The binder covers an arginine-rich helical face of an AsnC family transcriptional regulator, together with the loop leading into that helix and a neighbouring stretch nearer the N-terminus. It is an antibody Fv, and its VH and VL chains are each numbered sequentially from their first residue. All structures and binding effects described here come from computation rather than experiment.

The target sequence is: MLGEIGVADTPEKCIVVAMKVLDPFDIALLNALQADNRATADALARTVALSPSAITRRIRRLKDSGVIDRDVSVLSPALAGRRLSAIVQIQLHDHAEEAGLAVLRQRLLASNHVQSCLEVSGSFDLFLTVTARDMAEFNAFADTMLAKDAAIRRYETSFVKKALKQTLAIPLDARDAG

The starting Fv is: VH: QVQLQESGPGLVKPSETLSLTCTVSGGSISDANYFWGWIRQPPGKGLEWIGSIHYSGTTYYNPSLKSRVTISVDTSKNQFSLKMNSMTAADTAVYYCARQDTDYDSSSGETILREFAYWGQGTLVTVSS VL: QSALTQPPSVSGAPGQRVAISCTGSSAYIGPENEVHWYQQLPRTAPKLLIYGNRDRDSGVPDRFSGSQSGTSASLVITGLQPEDEADYFCQSTERSSNYTVFGTGTKVTVL

The two are predicted to dock like this:
Amino acid sequence: MLGEIGVADTPEKCIVVAMKVLDPFDIALLNALQADNRATADALARTVALSPSAITRRIRRLKDSGVIDRDVSVLSPALAGRRLSAIVQIQLHDHAEEAGLAVLRQRLLASNHVQSCLEVSGSFDLFLTVTARDMAEFNAFADTMLAKDAAIRRYETSFVKKALKQTLAIPLDARDAG
Amino acid sequence: QVQLQESGPGLVKPSETLSLTCTVSGGSISDANYFWGWIRQPPGKGLEWIGSIHYSGTTYYNPSLKSRVTISVDTSKNQFSLKMNSMTAADTAVYYCARQDTDYDSSSGETILREFAYWGQGTLVTVSS
Amino acid sequence: QSALTQPPSVSGAPGQRVAISCTGSSAYIGPENEVHWYQQLPRTAPKLLIYGNRDRDSGVPDRFSGSQSGTSASLVITGLQPEDEADYFCQSTERSSNYTVFGTGTKVTVL
């Protein structure tokens, strides 16, 4: 019992996203909701050839099945733009031990400063997007989280001068229908 | 606000043909998303679906009534109609028109008929000599 | 013989919970055959309450709820009110034929 890894592997808690075959109406709804999640079924019915009740039912099914993962608010660019944004690329030591890598990943994922943490190919191993109130806060983050971590060989920081485009949208078209 | 209103005779003699009309207001009968249905209810009894029509002419009928029922649509008047031949005392009922919602079944490529969200007030039709 | 069967009547005191069953074959009730529910007050047309097994029509109080399991569907009224005294009907459509069928109906009496 005590020797088990903390991996949850229970069928009842594993939401199997049975990716129901999407049809053209589902695709139209998903694209519209990615642009404005506050659109009502009545408003959507003006551009999607379904009744409002059919739209409501489909959206509920898309959420229940996990195709729509969650709803979040996107803050005004003016408010978000007051913060320091940085891109941090991390190179790990060759053959760094997995236990040390797991600890680093846990700390990066738990940090409110880390907006994204991607494993990438090429000269670097991790690509981070980091937000901080100001340079002092960023330096505290880097000193605590990066500079003293034994798994990190080196990291490079590029500060964002201007965010020209940032979107989470996944554009869909007819090829995404089954 | 879609509204439906039945009209027609309240008394029909045995063996004669019932003719009812439903007038749709506050919406268009030519809306591709909806079928237009007739439902009846004998006094003190349950609801029986008679049939439903799409403005294109596609029609579905209750198999038990199909041989003597015709449903039709007049898009220029925003109306649909019921004709039922060979009326008997057993056909005495309140007759309702209603709008039937639909969805699309991608696996079969067919329209699926669903719930009735809007109903007329109903009209009593008595079959008596 | 009706394809959708309901109990003829159910009763409850104000504030209580009542449940109305609707049973049929897999042709009418199942994962791909959704059930809708109507309330009919005396001398009035039926009014849609629940569509798609569980979605409330606009203006329907949340004390009305619907569910489906296997070849059975259920309408539940919690916090029963005197104005809930009415006839209640389930309805379904067979997918292959679009044959639309109503349940046998249930009279709800408030004691």

Binder residues are prefixed VH or VL, and those without a prefix belong to the target. In the starting model, VH Asn33 and VH Tyr34 rest on the loop at Ser51, while VH Asp101 and VH Glu115 hydrogen-bond to Ser53. VH Asp103, VL Glu34 and VL Asp55 form salt bridges along the helix, among Arg57, Arg58 and Arg60. Each mutant is built on, and compared with, the baseline, meaning the best design so far.

The first mutant changes VL Gly52 to Asn, in CDR-L2, and predicted affinity improves. Glycine makes no stable contact, whereas asparagine lies against Arg57. The small, neutral amide probably fills unused space beside the arginine without repelling it. This mutant becomes the baseline.

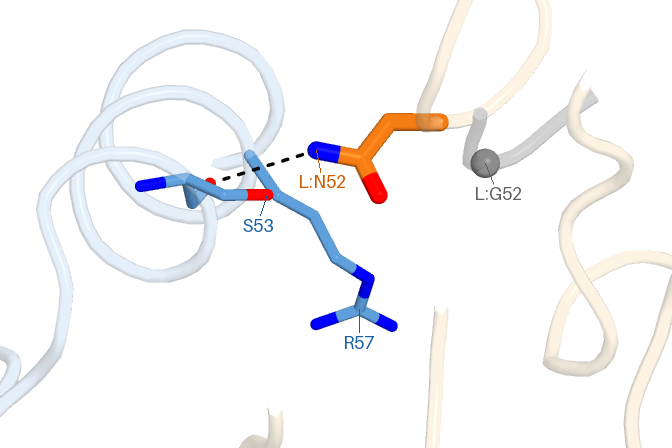
VL Gly52 to Asn beside Ser53 and Arg57, with the old side chain gray, the new one orange and target residues blue. These views use one predicted model apiece and draw its polar contacts as dashes; the text counts only contacts that most of the models share.

For VL Arg54 to Leu, in the same loop, computed binding is about steady. Both side chains contact Arg60. Leucine removes a close approach of positive charges but gives up a salt bridge to Asp64, and these effects may cancel. The baseline is unchanged.

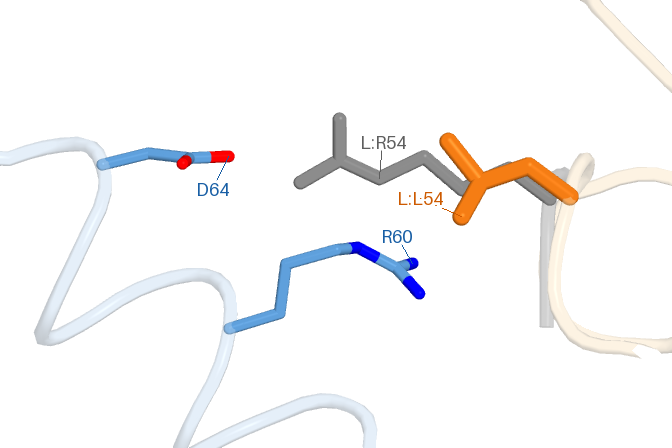
VL Arg54 to Leu, with Arg60 and Asp64.

Combining VH Asn33 to Ser, VH Asp103 to Asn and VL Tyr51 to Met greatly weakens predicted binding, and the mutant is discarded. It cannot be docked reliably, so only the old contacts are known. VH Asn33 lies on Leu50 and Ser51, the framework residue VL Tyr51 on Ser53, and VH Asp103 touches Ala54 while pairing with Arg57 and Arg58. Neutralising that aspartate is a plausible cost, but the mutations cannot be separated.

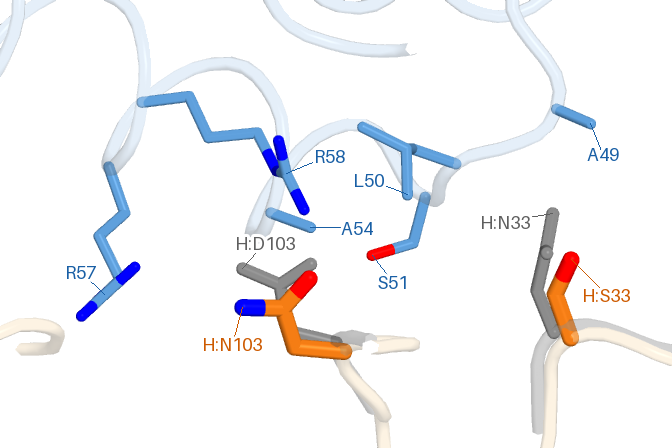
VH Asn33 to Ser and VH Asp103 to Asn, overlaid on the baseline pose near Leu50, Ser51, Arg57 and Arg58.

The mutant carrying VH Arg114 to Tyr and VL Ser97 to Thr is modelled as a better binder than the baseline. In CDR-H3, a positive charge close to Arg57 gives way to a ring that packs against it, an arrangement well suited to the flat guanidinium group. Arg57 gains salt bridges from VH Asp101 and VH Glu115 and a hydrogen bond from VL Asn52, although it loses VH Asp103 and VL Glu34 as partners. VL position 97 makes no lasting contact in either form. Tyrosine is the likelier cause, though this pair cannot establish that, and both mutations are carried forward.

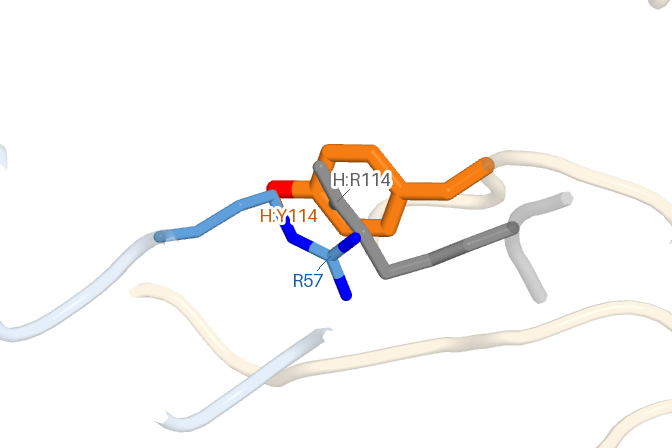
VH Arg114 to Tyr, with Arg57.

Changing VH Glu110 to Gly leaves the Fv about as adherent as before in the model. Neither residue engages the target, although contacts shift elsewhere: VL Glu34 pairs with Arg61, and VH Asp101 releases Arg57. An acid that does not reach the basic surface apparently adds little. The baseline stands.

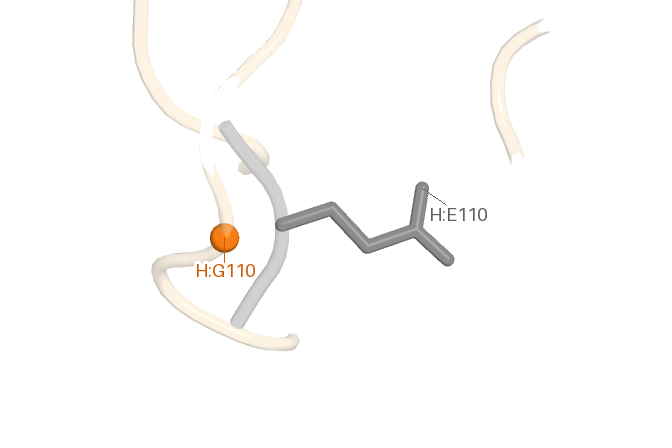
VH Glu110 to Gly, with the baseline overlaid on the new pose and no target residue near enough to draw.

VH Tyr114 to Ser is predicted to be detrimental and is not retained. Serine hydrogen-bonds to Arg57 but lacks the ring's broad contact, and VH Asp103 replaces VH Asp101 as a salt-bridge partner of that arginine. Since serine is also neutral, tyrosine seems to offer more than the absence of positive charge.

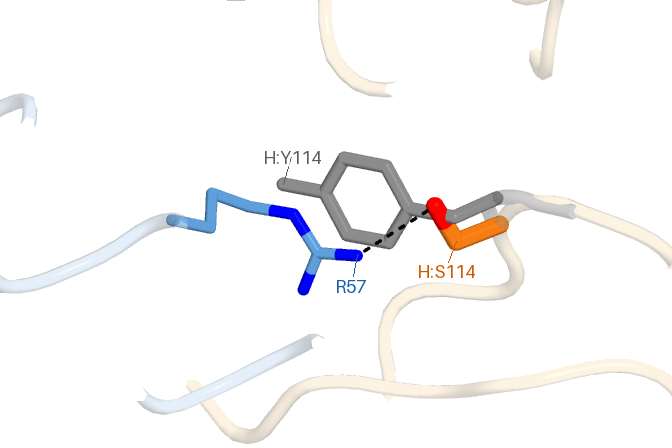
VH Tyr114 to Ser, with Arg57.

With VH Asn33 to Tyr and VL Asp55 to Tyr, predicted affinity falls sharply. The new ring in CDR-H1 keeps contact with Leu50 but not Ser51. In CDR-L2, the salt bridge to Arg60 disappears and tyrosine finds no replacement partner. Either loss could be responsible, and neither mutation is kept.

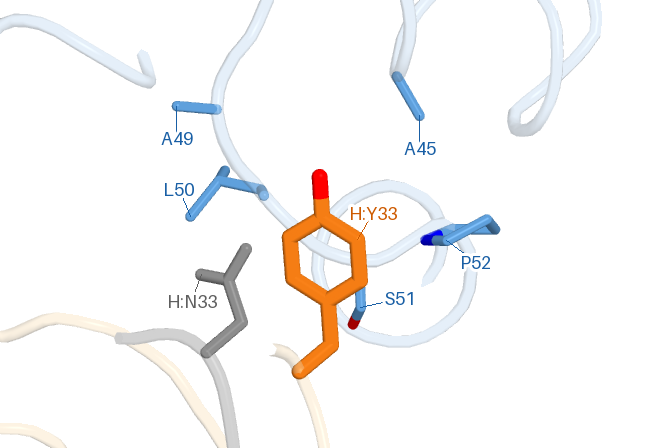
VH Asn33 to Tyr, with Ala49, Leu50, Ser51 and Pro52.

For the combination of VH Thr111 to Ile, VH Ala117 to Asp and VL Arg54 to Leu, computed binding is higher. Neither CDR-H3 position holds a contact before or after. Leucine again preserves packing on Arg60 without the repulsion, and this baseline has no Asp64 salt bridge to lose. Elsewhere, VH Ser107 reaches Val21, VL Glu32 reaches Arg61 and VL Glu34 returns to Arg57. Leucine alone made little difference earlier, so the gain may involve indirect effects on loop shape or overall charge. All three mutations enter the baseline.

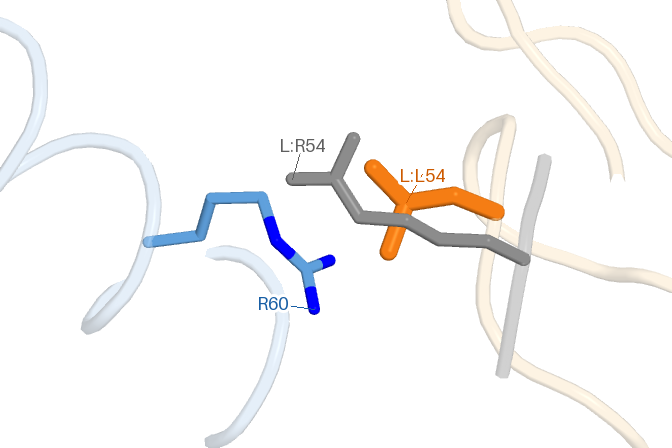
VL Arg54 to Leu, with Arg60.

Reverting VH Tyr114 to Arg weakens modelled binding, so tyrosine stays. Arginine still packs against Arg57 but brings like charges together again. VH Asp103 takes over the salt bridge from VH Asp101, while VH Ser106 loses its hydrogen bond to Asp26 and VH Ser107 leaves Val21. This single mutation supports the inference that tyrosine contributed to the earlier gain.

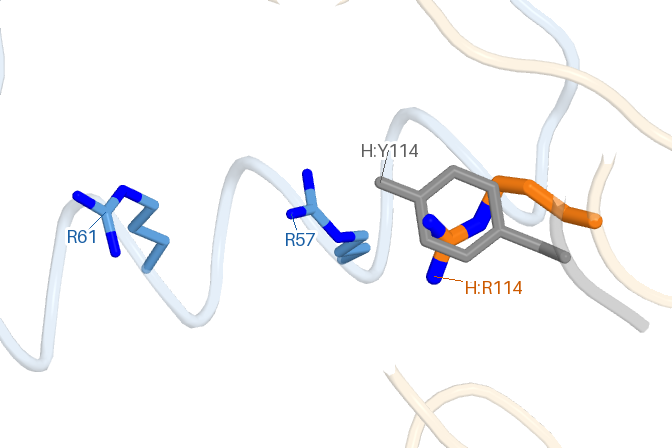
VH Tyr114 to Arg, with Arg57 and Arg61.

The VH Tyr104 to Asp mutant is expected to bind about as well as the baseline and is not adopted. Both residues hydrogen-bond to Arg58 through the backbone, which probably explains why such different side chains are interchangeable here.

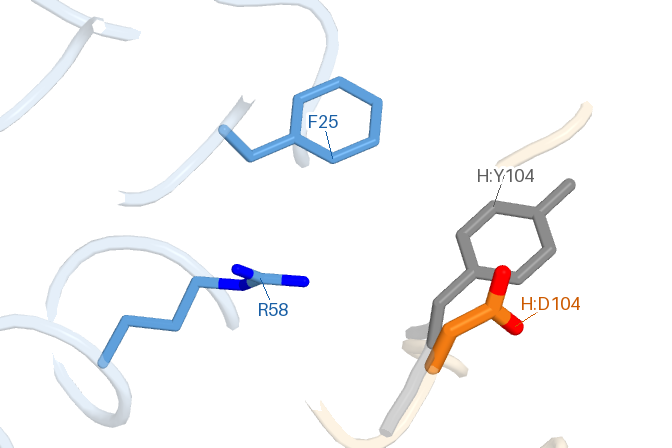
VH Tyr104 to Asp, with Phe25 and Arg58.

Together, VL Pro31 to Ile and VL Leu54 to Ile make the Fv neither more nor less adherent in the model. The CDR-L1 proline only grazes Arg61, so little is lost when its replacement makes no contact. At VL position 54, isoleucine rests on Arg60 much as leucine does. The baseline is retained.

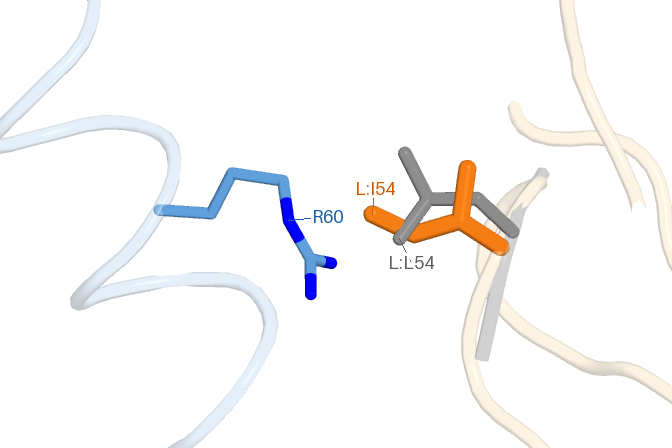
VL Leu54 to Ile, with Arg60.

Introducing VH Ser106 to Lys, VH Tyr114 to Ser and VL Asn52 to Gly is predicted to be strongly detrimental. The mutant yields no trustworthy complex and is dropped. In the baseline, VH Ser106 touches Asp23 and hydrogen-bonds to Asp26 and Arg58, a setting that may not accommodate a long cation. The other mutations remove the ring from Arg57 and the amide that bonds to Ser53 and Arg57. Both residues have proved favourable in earlier predictions, so lysine's own share is unknown.

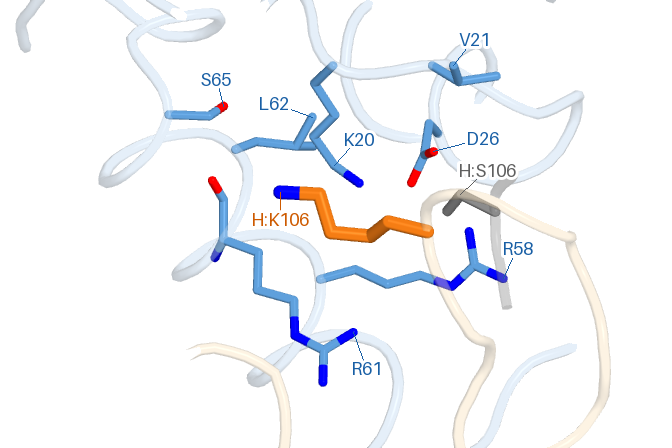
VH Ser106 to Lys, overlaid on the baseline pose near Val21, Asp26, Arg58 and Arg61.

With VH Glu115 to Lys alone, predicted affinity drops steeply and no dependable binding mode emerges. This CDR-H3 glutamate accepts a hydrogen bond from Ser53 and forms a salt bridge with Arg57. Lysine can do neither, and would presumably repel the arginine. Glutamate is kept.

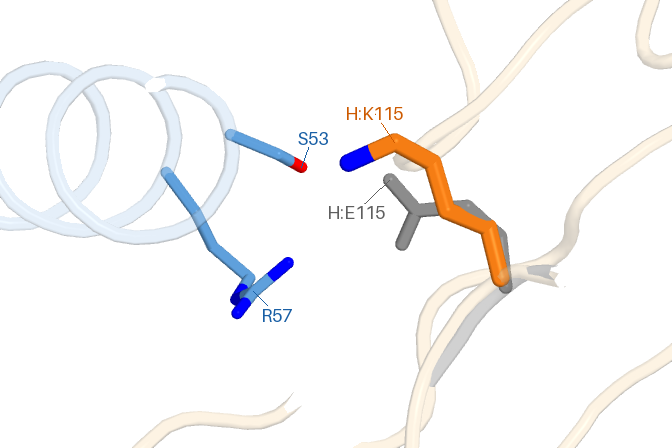
VH Glu115 to Lys, overlaid on the baseline pose near Ser53 and Arg57.

For VL Leu54 to Phe, computed binding is essentially level, and leucine remains. The ring lies against Arg60 as leucine and isoleucine do, suggesting an edge position that is indifferent to the exact shape of its side chain.

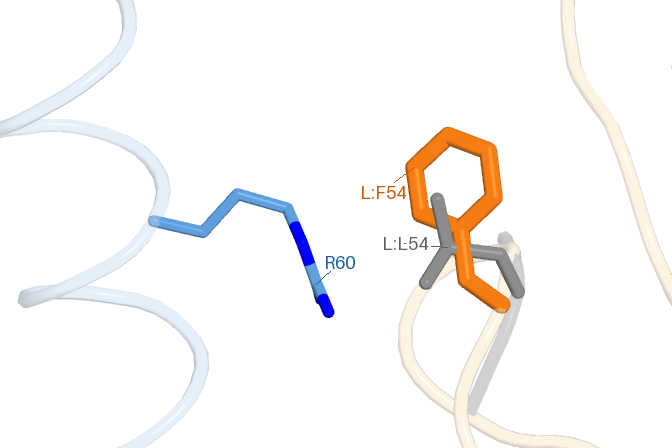
VL Leu54 to Phe, with Arg60.

Combining VH Glu115 to Tyr, VL Asn52 to Gln and VL Arg95 to Gln severely weakens predicted binding, leaving the new contacts unresolved. Tyrosine removes the charge paired with Arg57, and the longer amide at VL position 52 may no longer fit between Ser53 and Arg57. Neutralising VL Arg95, in CDR-L3, should relieve repulsion with Arg61, but any benefit is hidden. The result agrees with a need for VH Glu115 without isolating it, and the mutant is rejected.

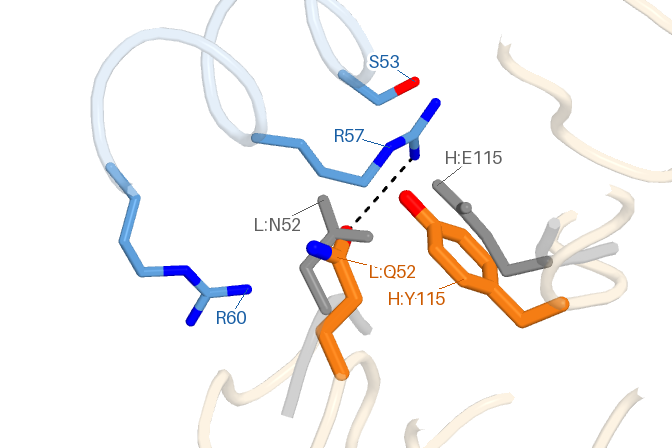
VL Asn52 to Gln and VH Glu115 to Tyr, overlaid on the baseline pose near Ser53, Arg57 and Arg60.

The mutant with VH Asn33 to Tyr and VH Tyr114 to Ala is modelled as a far worse binder and is set aside, with its position on the target uncertain. Alanine is too short to reproduce the ring's packing on Arg57, and tyrosine may be too bulky for the asparagine's site at Leu50 and Ser51. VH position 33 is never changed alone, so its role remains tentative.

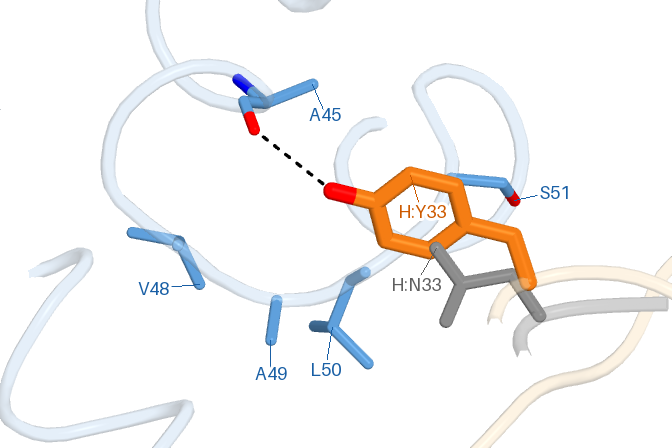
VH Asn33 to Tyr, with Val48, Ala49, Leu50 and Ser51.

The best design therefore carries VH Thr111 to Ile, VH Arg114 to Tyr, VH Ala117 to Asp, VL Gly52 to Asn, VL Arg54 to Leu and VL Ser97 to Thr. It is predicted to bind far better than the starting Fv, although confidence in its interface is only moderate.

Its sequence is: VH: QVQLQESGPGLVKPSETLSLTCTVSGGSISDANYFWGWIRQPPGKGLEWIGSIHYSGTTYYNPSLKSRVTISVDTSKNQFSLKMNSMTAADTAVYYCARQDTDYDSSSGEIILYEFDYWGQGTLVTVSS VL: QSALTQPPSVSGAPGQRVAISCTGSSAYIGPENEVHWYQQLPRTAPKLLIYNNLDRDSGVPDRFSGSQSGTSASLVITGLQPEDEADYFCQSTERSTNYTVFGTGTKVTVL

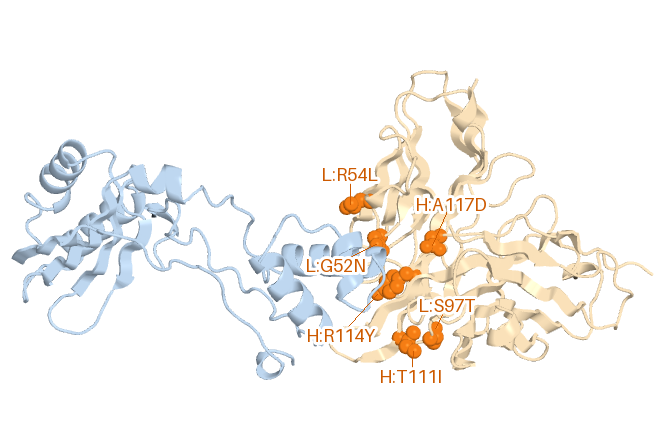
The whole final complex, with the target pale blue, the binder pale orange and side chains that differ from the start as orange spheres.

The predictions favour a binder organised around Arg57 and Ser53, with an acid at VH position 115, a small amide at VL position 52 and tyrosine, rather than serine or arginine, at VH position 114. Around this core, the preferred model places carboxylates at VH Asp101, VH Asp103, VL Glu34 and VL Asp55, facing Arg57, Arg58, Arg61 and Arg60 respectively. Small polar residues at VH positions 33 and 106 also appear worth keeping, although neither they nor these supporting acids are tested singly. VH positions 104 and 110 and VL position 54 tolerate the varied replacements tried. The changes most clearly disfavoured are those that put positive charge beside Arg57 or strip away the side chains that hold it.